A nanobody against a Parcubacteria phosphoribosyltransferase domain

A tryptophan sits in a loop at one side of this binding site, next to a helical stretch that forms the rest. The target is a phosphoribosyltransferase domain-containing protein from the Parcubacteria group, and the binder is a nanobody. All structures and outcomes here are a model's predictions, plausible but never checked by experiment.

Target sequence: MNEIVHTPNGTVEIYSWKEFQSDMYEKMLPALESIHAIQPFTSVWGPPRGGLFAAGIISYWFDIALYIHPKTNEESMLVVDDIADTGKTLSRFLPLEKRRYTIATLFYHRQSSVVPTIWLREKTTDWIKFPWERKMTPD

Starting nanobody: EVQLVESGGGQVETGGSLRLSCQASGSLSGAQINAWFRQRPGKEREFVATIEVETGETTYGSSVKGRFTISRDNAKSTVYLQMNSLKPEDTAVYYCYAFSAGDFSWGQGTQVTVSS

Predicted starting complex, target first:
């Protein structure tokens, strides 16, 4: 489905606005509705900047607060990001046996130290260009 | 790859009952959550019921609570939706949905029509 582009620095997978919209409507939101029915979310946080796009949609969909700053002791806060790549940003939400966050991502790279609760697509070695990014690859 | 196959839809009179089935094949045999959604004519898709496979915990949408029951036969990898006291407003295409981390699947839908 996603376009692959070859550059001097390697291949890039293009993640379009159309694909993002489809993934949110067909996969992410139905999965979150199912989880929410069992264990309701009262808020959502997405690590800025890339996490904000999915977090904003989720905040509207469930009519729940969109946090600017994450709360590390509020298990009803949904954590959502564009990609779990290294896991460093997300690792702060895994640590305690009595605290279990739902962590959702669009992409998951298997090298990540964090395995999200749900993830939609596996990242391989290709760079992912998200639709909100101007540049094809980072400088 | 997982395929979900719904069955059991059809036409029934108001007050009647139907039982929908959704059989899973492939990798989602250990699916974390199974759910039913529906899309009524002219409406957006809406949540109907969910069951968490490990705990057996069930939850329902407000419009169906008390009338519909979701259940699962783990040996058959099959999820059921028992629909009792059906109303014309329950007329919809019903979709089963299943997911675990990284795996998501929709059925193709089964039509339920409740006549006056």
């Amino acid at each position: 489905m996603n376009e692959i582009v070859h550059t001097p620095n390697g291949t890039v997978e293009i993640y379009s606005w159309k694909e993002f919209q489809s993934d949110m409507y067909e996969k992410m939101l139905p999965a979150l509705e199912s989880i929410h029915a069992i264990q309701p979310f009262t808020s959502v946080w997405g690590p800025p900047r890339g996490g904000l796009f999915a977090a904003g949609i989720i905040s509207y969909w469930f009519d729940i607060a969109l946090y600017i700053h994450p709360k590390t002791n509020e298990e009803s806060m949904l954590v959502v990001d564009d990609i779990a790549d290294t896991g460093k940003t997300l690792s702060r939400f895994l640590p305690l046996e009595k605290r279990r966050y739902t962590i959702a991502t669009l992409f998951y790279h298997r090298q990540s130290s964090v395995v999200p609760t749900i993830w939609l697509r596996e990242k391989t070695t290709d760079w992912i260009k998200f639709p909100w990014e101007r540049k094809m690859t980072p400088d | 790859e997982v395929q979900l196959v719904e069955s059991g839809g059809g036409q029934v009179e108001t007050g009647g009952s139907l039982r929908l089935s959704c059989q899973a094949s492939g990798s989602l045999s250990g699916a974390q959550i199974n759910a039913w959604f529906r899309q009524r004519p002219g409406k957006e898709r809406e949540f109907v019921a969910t069951i968490e496979v490990e705990t057996g915990e069930t939850t329902y949408g407000s419009s169906v609570k008390g009338r519909f029951t979701i259940s699962r036969d783990n040996a058959k990898s099959t999820v059921y939706l028992q629909m009792n006291s059906l109303k014309p407003e329950d007329t919809a295409v019903y979709y089963c949905y299943a997911f675990s981390a990284g795996d998501f699947s929709w059925g193709q839908g089964t039509q339920v029509t409740v006549s006056s």

Residues are numbered sequentially along each chain, without an antibody numbering scheme. The target's tryptophan is W119, in the loop from P116 to L120, and the helical part of the site runs from Y25 to I38. The nanobody's framework residues F37, R45, F47 and W106 lie against the helical part, its CDR2 meets target A37 and I38, and its CDR3 reaches both helix and loop. Every substitution is made in the nanobody, and each mutant is compared with the current lead, initially the starting design.

What happens with A101→N, which puts an amide into CDR3?

Result: The mutant performs on a par with the current lead in silico and is not kept. Alanine simply rests against target W119, whereas asparagine hydrogen-bonds to the backbone of T117 and W119 and packs against I118 and W119. Nearby, binder F99 gains target L120 but lets go of S34 and I35, and binder F104 loses target A31. Gains on the loop may be offset by losses on the helix.

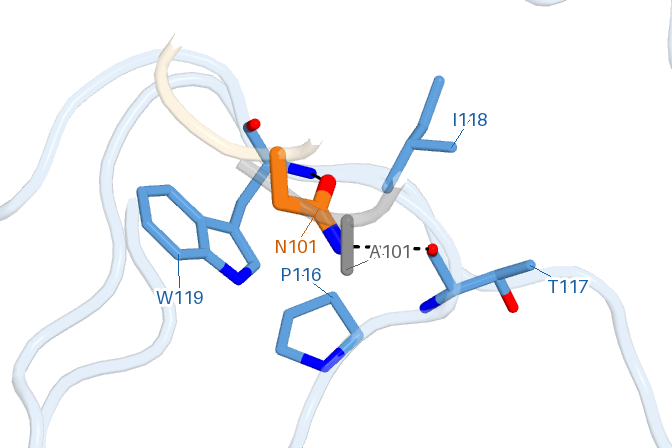
A101→N beside target P116, T117, I118 and W119, with the old side chain in gray, the new one in orange and target residues in blue. These views use one predicted model apiece and draw its polar contacts as dashes; the discussion ignores those that don't recur across predictions.

How does G102→F, an aromatic ring at the next CDR3 position, compare?

Result: In silico there is no real change, so glycine stays. Glycine only grazes target W119, while phenylalanine packs against it, and binder W106 gains a hydrogen bond to target E26. There is evidently room for a ring, but covering more of the tryptophan brings no clear benefit.

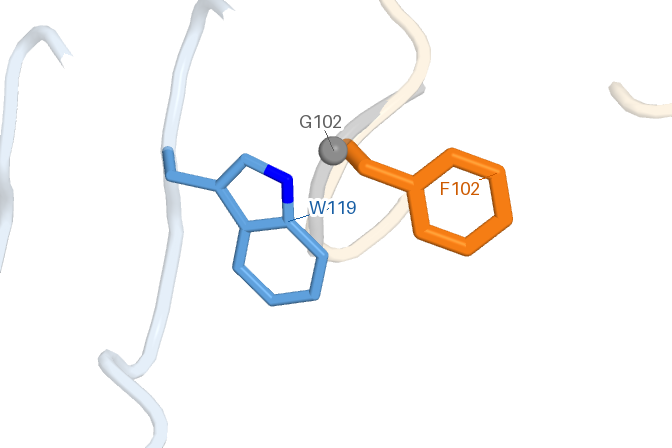
G102→F beside target W119.

What does Y97→Q do at the base of CDR3?

Result: This mutant underperforms in silico by a wide margin. Tyrosine lies against target P30 and A31 and hydrogen-bonds to the backbone of K27. With glutamine, the model finds no reliable placement for the nanobody. An amide can form hydrogen bonds, but it probably cannot replace a broad ring on these small, nonpolar helix residues.

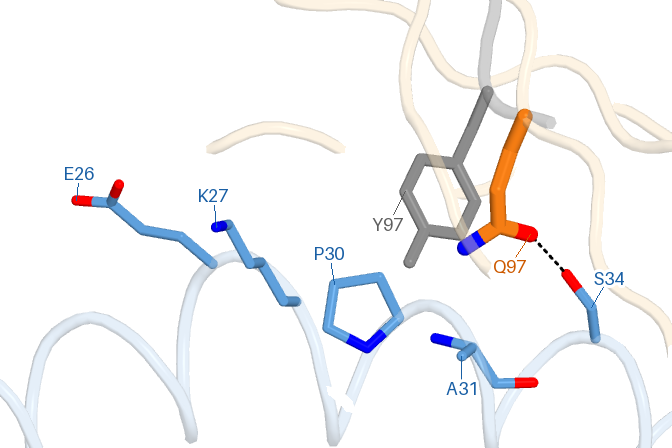
Y97→Q with target E26, K27, P30, A31 and S34.

What follows from A101→P, which stiffens CDR3?

Result: The mutant draws level with the current lead in silico without replacing it. Proline packs on target W119, as alanine does. Binder W106 gains a hydrogen bond to target E26, and binder F99 loses target I118. The position seems to tolerate a constrained backbone without profiting from it.

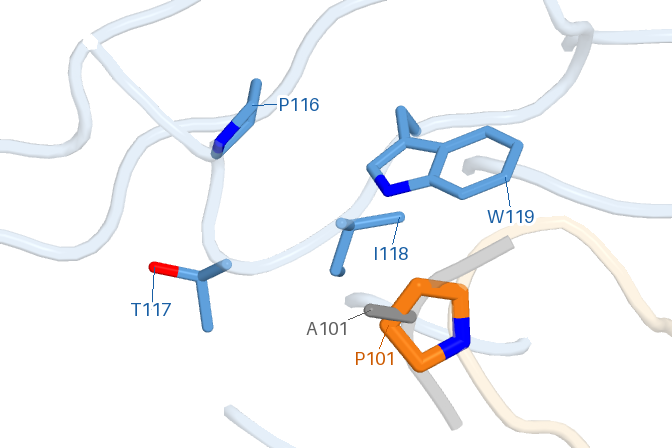
A101→P with target P116, T117, I118 and W119.

How does I33→L, a change of branching in CDR1, fare?

Result: Leucine underperforms isoleucine in silico. Isoleucine only brushes target S34, I35 and I38, and leucine sits more firmly on S34 and I35. However, binder F99 loses its contacts with target S34 and I118. Leucine may be crowding that neighbor, so closer packing by one residue need not improve the whole interface.

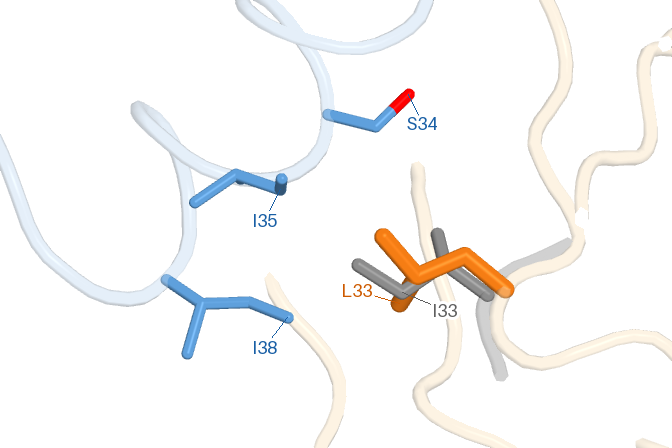
I33→L with target S34, I35 and I38.

What is the effect of F99→L, trading a CDR3 ring for a branched chain?

Result: The mutant heavily underperforms the current lead in silico. Phenylalanine spans helix and loop, touching target A31, S34, I35 and I118. Leucine keeps all but S34, yet the nanobody sits differently on the target. Hydrophobicity alone appears insufficient, and a flat ring may be needed to hold the original arrangement.

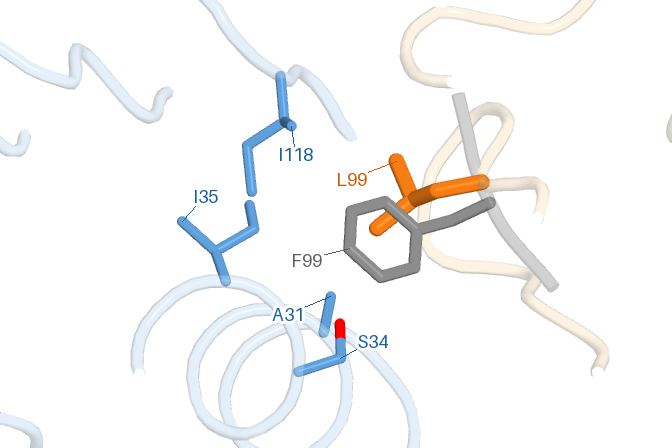
F99→L with target A31, S34, I35 and I118.

What comes of G102→R, which adds a positive charge to CDR3?

Result: In silico, it underperforms badly. Arginine packs on target W119, which glycine hardly reaches. Binder F47 gains target E33, and binder Y97 bonds to the backbone of target A31, but binder F99 loses S34 and binder F104 loses W119. Since phenylalanine is tolerated here, arginine's charge or flexibility is a likelier problem than bulk.

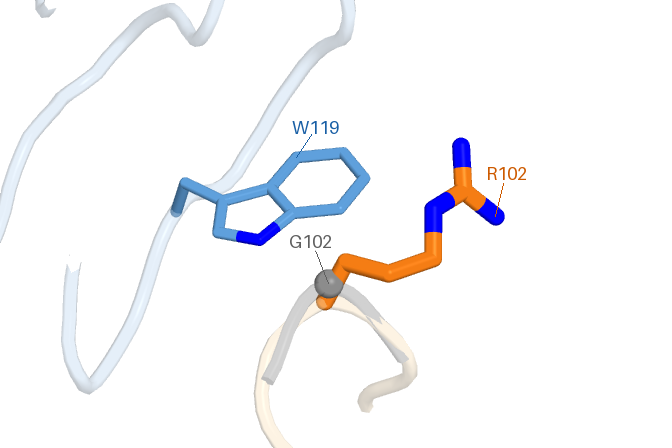
G102→R beside target W119.

What does the added hydroxyl of F104→Y do in CDR3?

Result: The tyrosine mutant underperforms in silico. Phenylalanine contacts target K27, A31, W119 and L120, and tyrosine retains only K27. A plausible reading is that the longer, polar-tipped ring fits poorly in the largely nonpolar space between helix and loop.

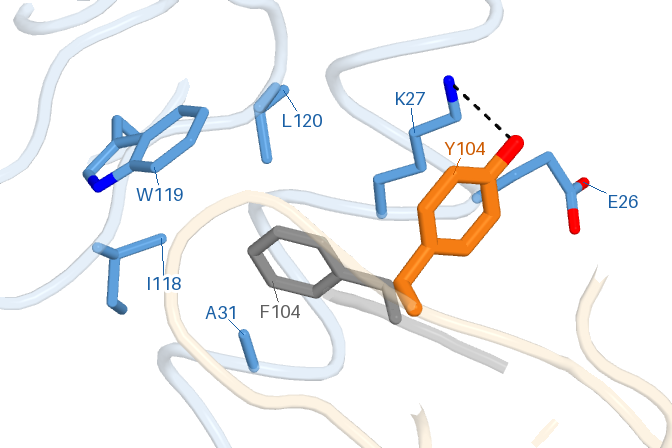
F104→Y with target E26, K27, A31, I118, W119 and L120.

And F104→E, an acid at the same position?

Result: Glutamate underperforms by a large margin in silico. All of the phenylalanine's packing disappears, the nanobody shifts to another orientation, and the acid hydrogen-bonds to target S34. No salt bridge forms with target K27. The cost of placing a charge among nonpolar groups may explain the shift.

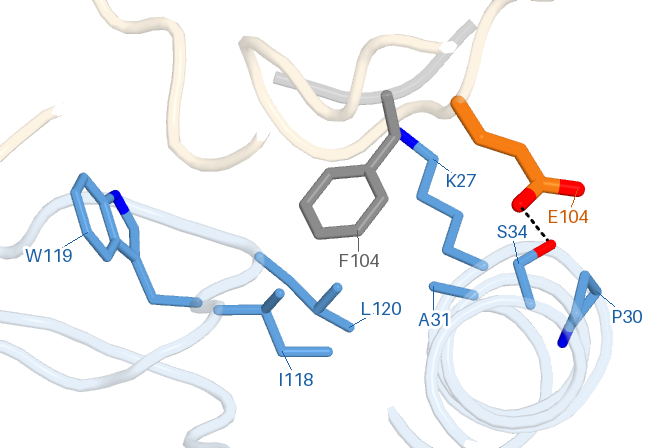
F104→E with target K27, P30, A31, S34, I118, W119 and L120.

How does the long, basic side chain of Y97→R perform?

Result: It severely underperforms tyrosine in silico. The complex can no longer be modelled with confidence, so arginine has no trustworthy contacts to set against the tyrosine's with target K27, P30 and A31. Reach and hydrogen-bond donors apparently do not make up for the ring.

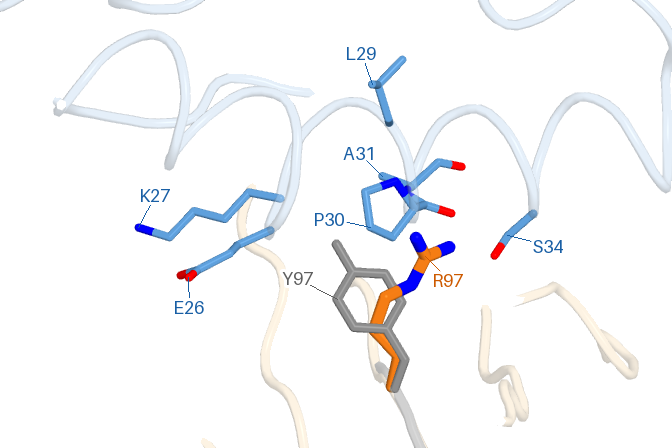
Y97→R, laid onto the earlier design's pose, with target E26, K27, L29, P30, A31 and S34.

What happens when F99→Y adds a hydroxyl to that CDR3 ring?

Result: The mutant neither outperforms nor underperforms in silico, and phenylalanine stays. Tyrosine keeps target I118 and hydrogen-bonds to the backbone of W119, while giving up A31, S34 and I35. Binder T59 gains target I38, and binder F104 loses target A31. Set beside the leucine mutant, this suggests that an aromatic ring matters more here than its exact partners.

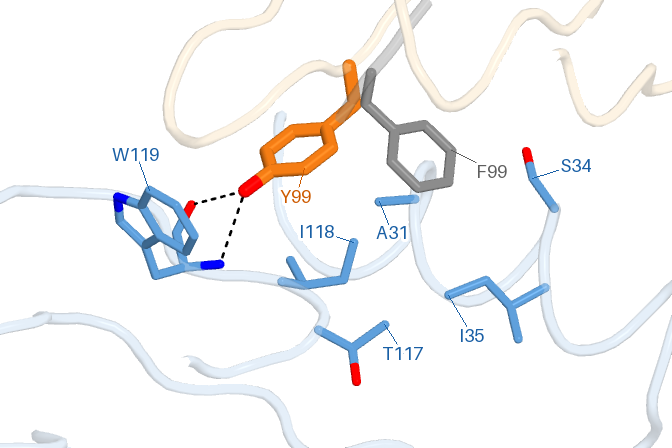
F99→Y with target A31, S34, I35, T117, I118 and W119.

What about Y97→D, a short acid?

Result: Here the mutant drastically underperforms in silico, and no dependable binding arrangement emerges. Aspartate is probably too short and polar to cover target P30 and A31 while reaching the K27 backbone, as tyrosine does. Neutral, positive and negative replacements share this outcome, which points to loss of the tyrosine itself.

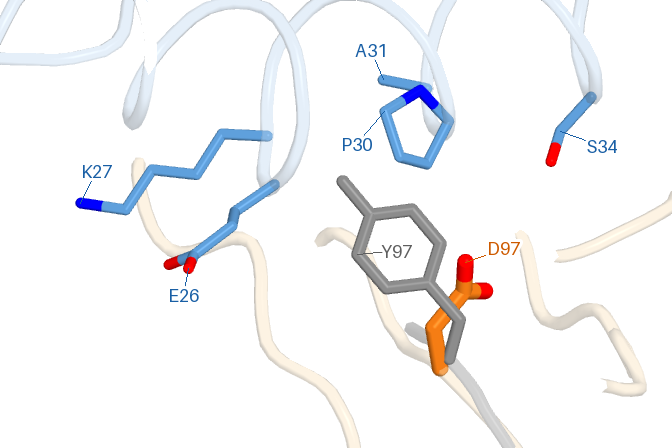
Y97→D, laid onto the earlier design's pose, with target E26, K27, P30, A31 and S34.

What does F104→A, which trims the ring to a methyl group, do?

Result: The mutant outperforms the current lead in silico and takes its place. Alanine keeps target K27 and gives up A31, W119 and L120. Elsewhere, binder Q32 bonds to the backbone of target T117, binder Y97 bonds to the backbone of target A31, and binder I33 packs on target S34, although binder F99 loses S34 and I35. Removing the ring may let the nanobody settle into a better fit. Tyrosine and glutamate also lose the phenylalanine's contacts, but bring bulk or charge that alanine avoids.

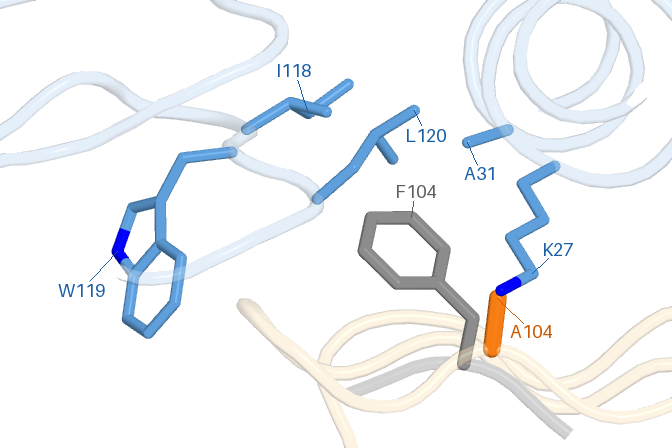
F104→A with target K27, A31, I118, W119 and L120.

How does Y97→R fare with A104 in place?

Result: Once again it strongly underperforms in silico, leaving the nanobody's position uncertain. In the current lead, tyrosine bonds to the backbone of both target K27 and A31 and packs on P30 and A31. Extra room at binder position 104 does not seem to make it any more replaceable.

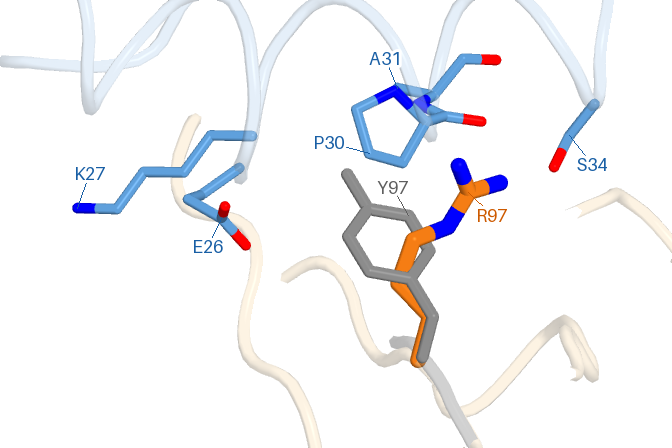
Y97→R, laid onto the earlier design's pose, with target E26, K27, P30, A31 and S34.

And how does A101→N fare with A104 in place?

Result: This mutant outperforms in silico and becomes the current lead, carrying both substitutions forward. Where alanine only packs on target W119, asparagine again bonds to the backbone of T117 and W119 and packs on I118 and W119. This time no contacts are lost elsewhere, which may be why the same bonds now pay off. A substitution that is neutral in one design can help in another.

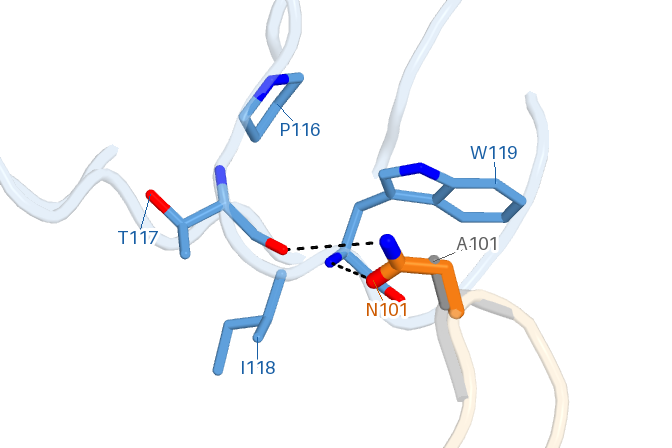
A101→N with target P116, T117, I118 and W119.

What does G102→R do alongside N101 and A104?

Result: The mutant underperforms in silico and is set aside. Glycine by now makes a backbone-to-backbone hydrogen bond with target W119. Arginine keeps it, packs on W119 and forms a salt bridge with target E122, but also comes close to the positively charged target R110. Binder Q32 and N101 lose their bonds to the target T117 backbone, and binder I33 loses target A31. Repulsion and these losses probably outweigh the salt bridge.

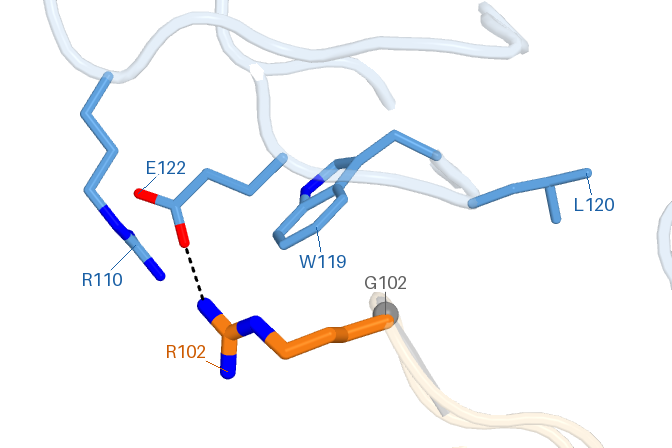
G102→R with target R110, W119, L120 and E122.

The best design overall is A101→N + F104→A. It outperforms the starting nanobody by a wide margin in silico, and its interface is predicted with confidence.

Final nanobody: EVQLVESGGGQVETGGSLRLSCQASGSLSGAQINAWFRQRPGKEREFVATIEVETGETTYGSSVKGRFTISRDNAKSTVYLQMNSLKPEDTAVYYCYAFSNGDASWGQGTQVTVSS

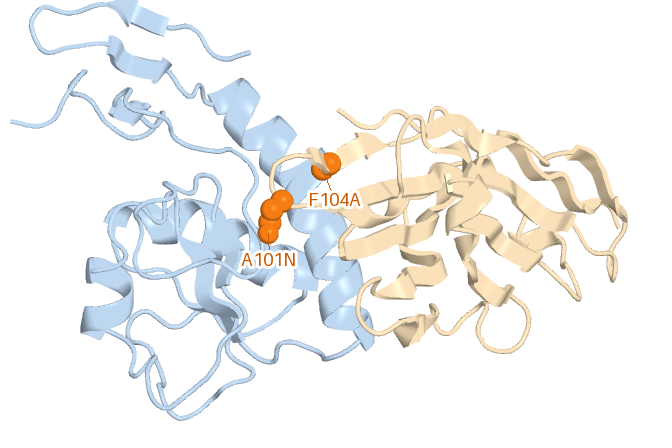
The whole final complex, with the target in pale blue, the nanobody in pale orange and the side chains that differ from the start as orange spheres.

For this target, the predictions favor aromatic packing on the helix combined with hydrogen bonds to the loop's backbone. Binder position 97 calls for tyrosine, covering target P30 and A31 and bonding to the backbone of K27 and A31. Position 99 favors an aromatic ring reaching target I118. Position 104 does best small and nonpolar, and with alanine there, asparagine at 101 helps by bonding to the backbone of target T117 and W119. Binder Q32 and G102 add backbone bonds along that loop. Binder F37, R45, F47, W106 and CDR2 supply further helix contacts, though their importance is untested.

The predictions argue against replacing binder Y97 with a nonaromatic polar or charged residue, and against leucine at 33 or 99, arginine at 102, and tyrosine or glutamate at 104. They favor judging each new contact together with what it costs the neighboring residues.